A protein surface on which small hydrophobic patches alternate with amides and charged side chains poses a double problem: a partner must cover the nonpolar carbon without stranding polar groups away from water. The site considered here, a helix and its neighbouring loops on hypoxanthine phosphoribosyltransferase from Bdellovibrionota, was such a surface.

Target sequence: MNGLKISPYISAEQIQQKVSEIAAQLSQEFRQETLVAICVLKGSIMFYSDLIRRIDGDVQCEFFGVASYHDATTSSGEVKVTLDLTRPIEGQHVLLVEDIVDTGLTLNYLKANLLARKPKSLTTVVLLEKPEALKVKCDVDHVGFKIRNDFVVGYGLDYQGLYRNLPYIALVQDLQ

Starting minibinder, 76 residues: MNEELKKYFDEIEEILKGGFSTKAFNKAISIMSEVKDKFEEDEAYDYIEERAGDDKSLRNLYTAAFSWAQYLAEEQ

Here is the predicted structure of the unmutated complex.
């Protein structure tokens, strides 16, 4: 009736501590460099906003949107970009911020798309990785939390467009 | 020295050399899907390593694109 049965899994405090740790690593890696930070909408919005405000130095904000693939039973390989970058990234240091990597498919598409634009560097940051769910080779430079192949919501992650606004990540029980 | 793989990758390179557009990128991805359909995974990755050489960005591009195409083939 009013949605899922959920239980706290990763607290807001744990998330914020991890975000600070990753931001510190990125600040050292890109000392005296301008970063073009790309938020993959919609799920990355919470992680992105917390992360970039803790990175030392200059950050240019960009947003990227693609049509979701999770509802399709088959795919023709065609991807619709629903929101593209507003400036070229050729020669720029680019940070790609994703909320979760489970199969590796979306991230690989995004990496290939962005690398084809010839940035000076591409660094990938993902809040959650499900190592057991990977279906393809998928390299990620910074991972927040490695989790089991469980269904989660909160902190930008949704179920049917809901629960993104939780300040923590919750396990969804018995979604079956 | 795989001449058939060279043909596919020469076409991909030519498409991407003309500057970025979503249409050009999607065309290059479709060619990578043909590579996945015709060649073994290890053979394709070995060729990518040889072709990219020391160019890490190019290696990452081809690797990511081929990994994406691998998923499409498995789902089809």
């Amino acid at each position: 009736m009013n949605g899922l049965k959920i239980s706290p899994y990763i607290s807001a405090e744990q998330i914020q501590q991890k975000v600070s740790e990753i931001a510190a690593q990125l600040s050292q890696e890109f000392r005296q460099e301008t970063l073009v930070a790309i938020c993959v909408l919609k799920g990355s919005i919470m992680f992105y906003s917390d992360l970039i405000r803790r990175i030392d130095g200059d950050v240019q904000c960009e947003f990227f949107g693609v049509a979701s693939y999770h509802d399709a039973t088959t795919s023709s390989g065609e991807v619709k970009v629903t929101l593209d970058l507003t400036r070229p990234i050729e020669g720029q240091h680019v940070l790609l911020v994703e909320d979760i990597v489970d199969t590796g498919l979306t991230l690989n598409y995004l990496k290939a798309n962005l690398l084809a634009r010839k940035p000076k560097s591409l660094t990938t940051v993902v809040l959650l990785e499900k190592p057991e769910a990977l279906k393809v080779k998928c390299d990620v430079d910074h991972v927040g939390f490695k989790i089991r192949n469980d269904f989660v919501v909160g902190y930008g992650l949704d179920y049917q467009g809901l629960y993104r606004n939780l300040p923590y990540i919750a396990l969804v029980q018995d979604l079956q | 020295m795989n001449e058939e793989l060279k043909k596919y990758f020469d076409e991909i390179e030519e498409i991407l050399k003309g500057g970025f557009s979503t249409k050009a990128f999607n065309k290059a991805i479709s060619i990578m899907s043909e590579v996945k359909d015709k060649f073994e995974e290890d053979e394709a990755y070995d060729y990518i390593e040889e072709r990219a050489g020391d160019d890490k960005s190019l290696r990452n591009l081809y690797t990511a694109a081929f990994s994406w195409a691998q998923y499409l083939a498995e789902e089809q």

All structures and outcomes described here were computed, and they reflect a predicted picture of the interface rather than any experiment.

At the start, the binder's F20, in a loop, and F25, in its second helix, rested against the target helix around N113 and A116. Its fourth helix supplied the other main contacts, from L61 to L72. Each trial mutated the current lead and was judged against it.

Trial 1 made W68->M, and predicted affinity fell sharply. The tryptophan, on the fourth helix, had lain against the target's V79, L105 and Y109; with methionine, the binder could no longer be placed reliably. A flexible hydrophobic chain was apparently a poor substitute for a broad, rigid ring.

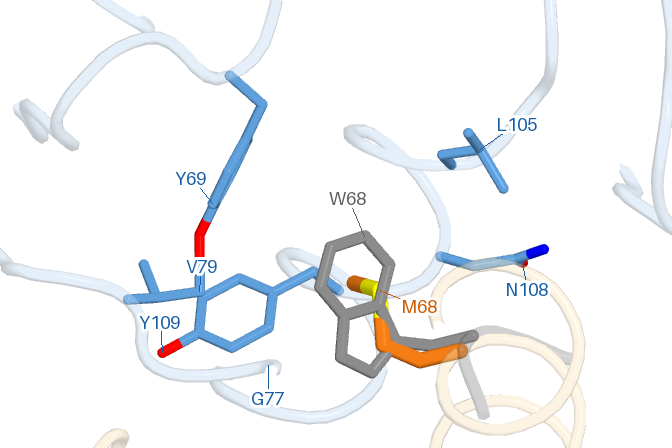
W68->M, laid onto the earlier design's pose near target V79, L105 and Y109, with the old side chain gray, the new one orange and target residues blue. These views use one predicted model apiece and draw its polar contacts as dashes; the text goes by what most predictions agree on, which may be fewer bonds.

Trial 2 combined S57->W/W68->I, and the modelled interface deteriorated severely. Binder S57 had only grazed target L115, and the variant had no dependable binding geometry. Losing the ring at 68 was a plausible cause, although the added bulk at 57 could have contributed. The starting design remained the current lead.

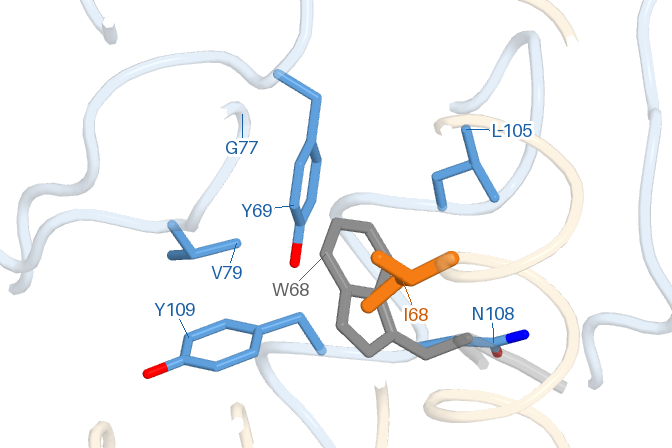
W68->I beside target V79, L105 and Y109.

In trial 3, N60->Q increased predicted affinity. On the fourth helix, asparagine had scarcely reached target L115, whereas glutamine settled against it, and binder A64 gained contact with target K111. The extra methylene probably supplied reach while preserving a polar tip. This variant became the current lead.

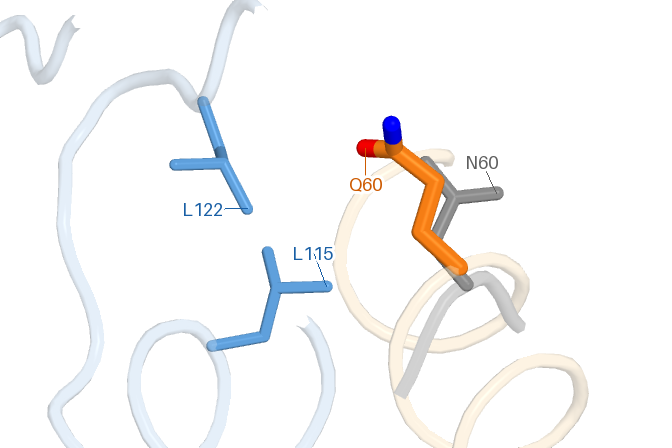
N60->Q with target L115 and L122.

Trial 4, N26->K in the second helix, was predicted to be highly damaging. A hydrogen bond to target E78 became a salt bridge, but the binder shifted. Its F25 lost target A112 and N113, its F20 traded target R117 for Y109 and A112, and its T22 gained a hydrogen bond to target Y109. An attractive charge pair did not ensure a better interface overall, and asparagine was retained.

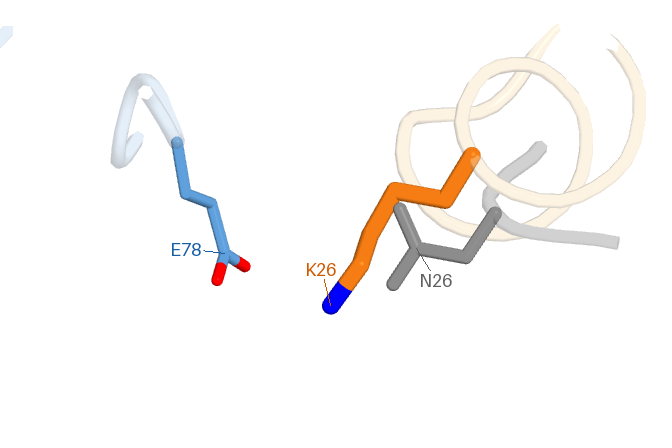
N26->K and target E78, with the old binder laid onto the new pose.

With E75->D in trial 5, predicted affinity was essentially unchanged. The glutamate, near the binder's C-terminus, had only brushed target Y69, and the shorter acid found no lasting partner. Contacts of binder W68 with target Y69 and binder Y71 with target V136 also lapsed, at no evident cost. The mutation was not kept.

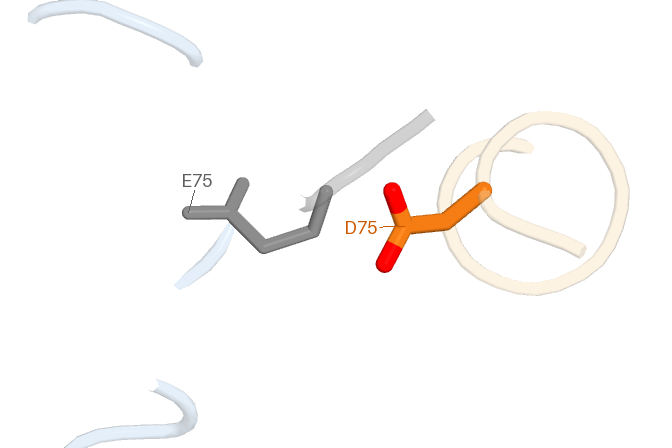
E75->D, with the old binder laid onto the new pose and no target residue near enough to draw.

Trial 6 introduced W68->F/Q70->I, and the modelled interface improved. Phenylalanine preserved contact with target Y69, V79, L105 and Y109, while isoleucine met target V136, where glutamine had made no persistent contact in the current lead. The binder also shifted, bringing its T22 against target V79 and Y109. Retaining an aromatic face while adding a hydrophobic pairing made chemical sense, but neither mutation could be credited alone. Both were carried forward.

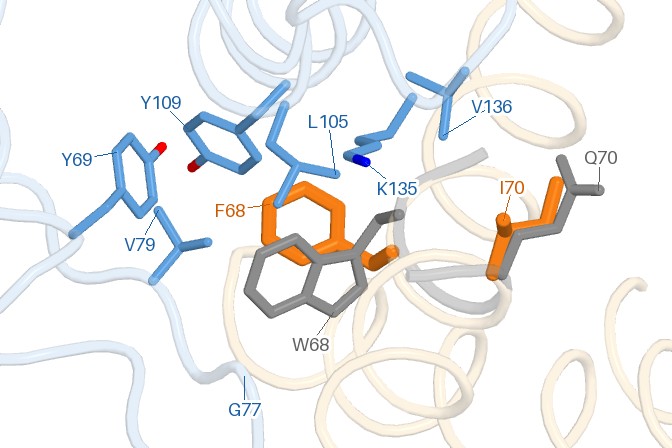
W68->F/Q70->I near target V79, L105, Y109 and V136, with the old binder laid onto the new pose.

Trial 7 made the reversion Q60->N, and predicted affinity decreased steeply. In the current lead, glutamine had hydrogen-bonded to both the backbone and side chain of target N108 and lain along K111, A112 and L115. With asparagine, no convincing arrangement emerged. Since both residues carry an amide, the difference again pointed to reach, and glutamine stayed.

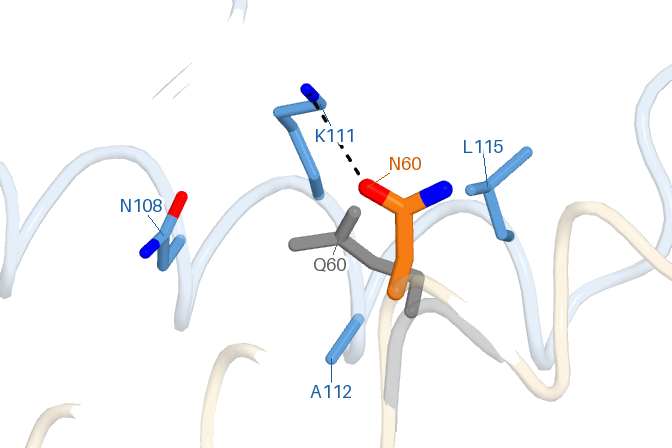
Q60->N beside target N108, K111, A112 and L115.

Trial 8 paired I29->T/A64->L and was predicted to be severely damaging. Binder I29, in the second helix, had lightly touched target G77, and binder A64 had sat against target N108. The variant's placement was uncertain, and it was discarded. Leucine may have crowded the target helix, or threonine may have weakened the binder's own packing; this trial could not separate the two.

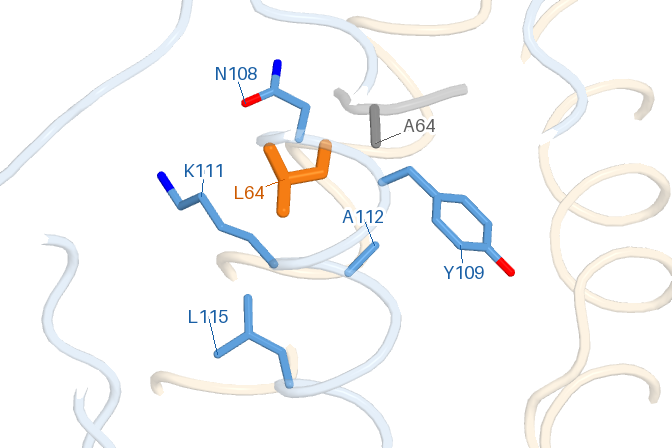
A64->L facing target N108, K111 and A112.

In trial 9, L61->S, predicted affinity fell. Leucine had made only marginal contact with target A112, and serine met L115 instead as the binder moved, its T22 leaving target V79 and Y109. Other contacts were regained, so the balance gave no clear explanation. Serine offers less nonpolar surface and favors helices less, either of which might have mattered. Leucine was retained.

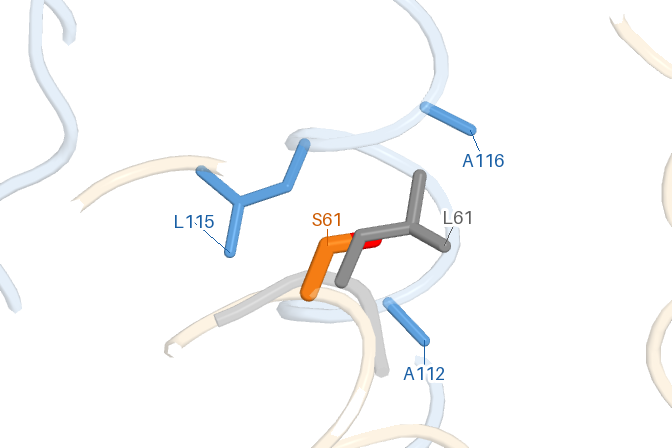
L61->S near target A112, L115 and A116, with the old binder laid onto the new pose.

Trial 10, L72->M, was predicted to be tolerated, with no clear gain. Contact moved from target G77 to target Y69, suggesting that this end of the fourth helix accommodated either hydrophobic chain. The current lead stood.

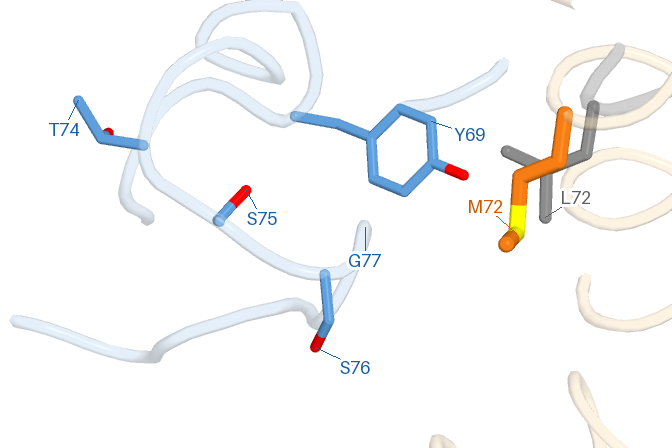
L72->M with target Y69 and the stretch from T74 to G77.

S57->A, in trial 11, left predicted affinity about level. Alanine kept contact with target L115 but gave up serine's hydrogen bonds to the backbone of L115 and A116. Those bonds perhaps offered little advantage over bonds to water. The mutation was not adopted.

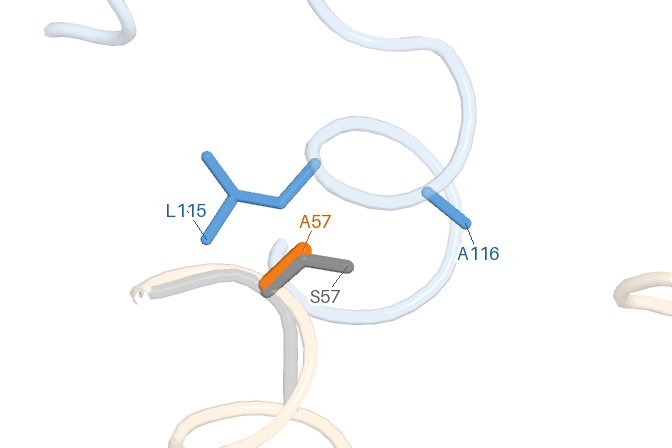
S57->A beside target L115 and A116.

Trial 12 made E75->N, and predicted affinity rose. Neither residue held a stable target contact, so local interactions did not explain the gain. The binder shifted: its K17 backbone hydrogen-bonded to target K118, and its F20 and F25 recovered target R117 and A112, respectively, while its T22 lost target V79 and Y109. Because aspartate had made no difference earlier, removing the negative charge may have counted for more than shortening the chain. This variant became the current lead.

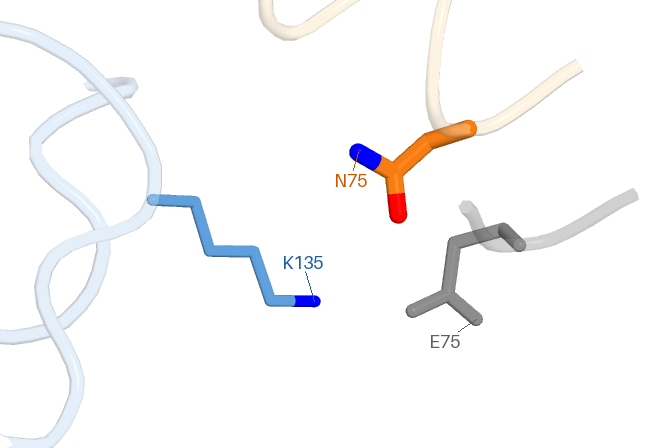
E75->N with target K135.

With Q60->M in trial 13, the modelled interface deteriorated greatly. Glutamine had by then been resting on target L115 alone, and methionine added N108, K111 and A112. However, the binder moved, losing its hydrogen bond to target K118 and its contact with R117. The position seemed to need an amide as well as length, and glutamine stayed.

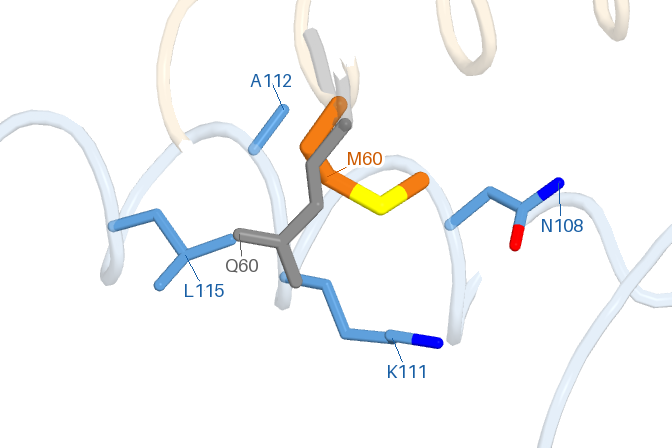
Q60->M near target N108, K111, A112 and L115, with the old binder laid onto the new pose.

Trial 14 tested A64->L alone, and predicted affinity fell sharply. Leucine touched the same target residues as alanine, N108, K111 and A112, but the binder was displaced: its Y45 and T63 lost target K137, and its K17 lost target K118. Extra bulk between closely apposed helices probably disturbed these more distant contacts. The mutation was rejected.

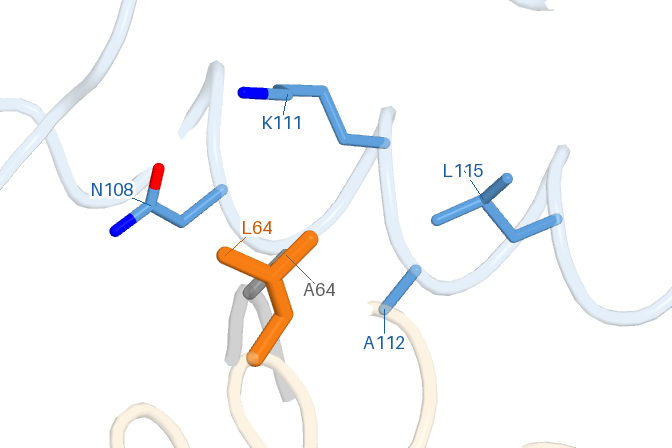
A64->L against target N108, K111, A112 and L115.

In trial 15, A64->G decreased predicted affinity. Glycine only skimmed target N108 and A112. Although binder S67 gained a hydrogen bond to target N108, binder Q60 and L61 lost target L115 and A112, respectively. Alanine, which was kept, appeared to fill a space that glycine left empty and leucine overfilled; glycine may also have loosened the helix.

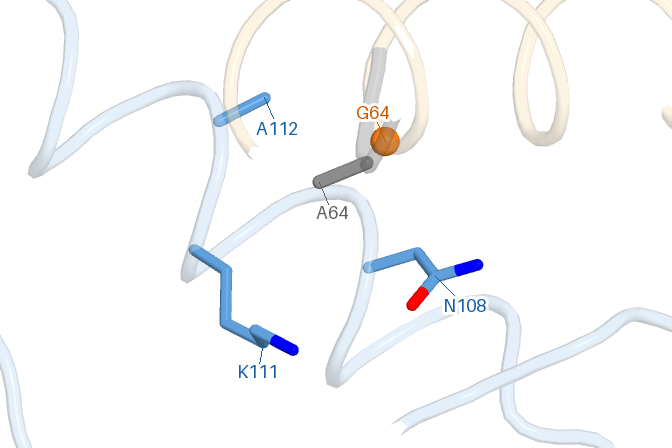
A64->G with target N108, K111 and A112.

Trial 16, Y71->N, was predicted to be advantageous. Tyrosine had lain across target T103, L105, K135 and V136. Asparagine still touched L105 and V136 but also hydrogen-bonded to the T103 backbone and to N108, while binder N75 reached target L105. A compact amide seemed to suit these polar groups well enough to offset losses elsewhere, including the bond to target K118. The mutation was kept.

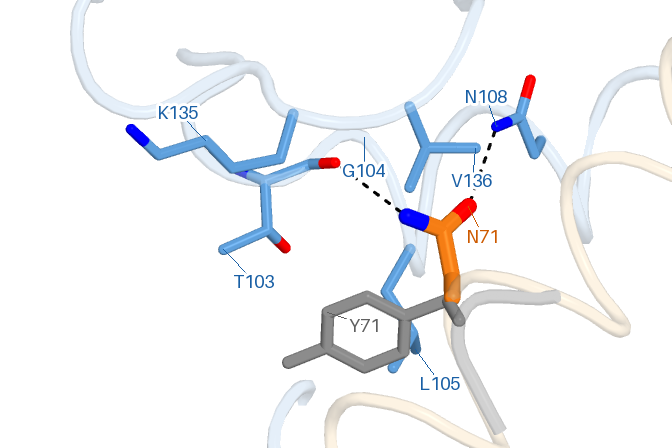
Y71->N among target T103, L105, N108 and V136.

The best design overall therefore carried N60->Q/W68->F/Q70->I/Y71->N/E75->N. Its interface was modelled with confidence, and its predicted affinity was far above that of the start.

Final sequence: MNEELKKYFDEIEEILKGGFSTKAFNKAISIMSEVKDKFEEDEAYDYIEERAGDDKSLRQLYTAAFSFAINLAENQ

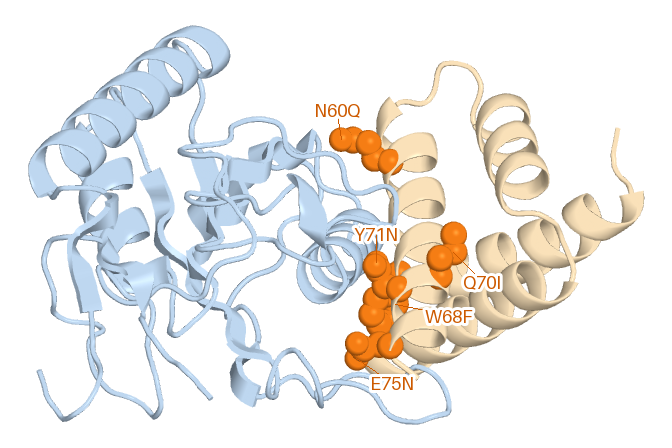
The whole final complex, with the target pale blue, the binder pale orange and the side chains that differ from the start as orange spheres.

The predictions favored a binder that covered the target helix around A112, L115 and A116 with hydrophobic side chains, here F20, F25 and L61, although the two phenylalanines were never varied. Along the binder's fourth helix, they favored glutamine at 60, alanine at 64 and an aromatic ring at 68 facing target V79, L105 and Y109. Phenylalanine served there in combination with isoleucine at 70, which met target V136. Toward the binder's C-terminus, neutral amides were preferred: asparagine at 71, bonding to target T103 and N108, and asparagine in place of an acid at 75. The predictions argued against a nonaromatic residue at 68, leucine or glycine at 64, asparagine or methionine at 60, serine at 61 and lysine at 26, even where the substitution offered more local contacts or a salt bridge.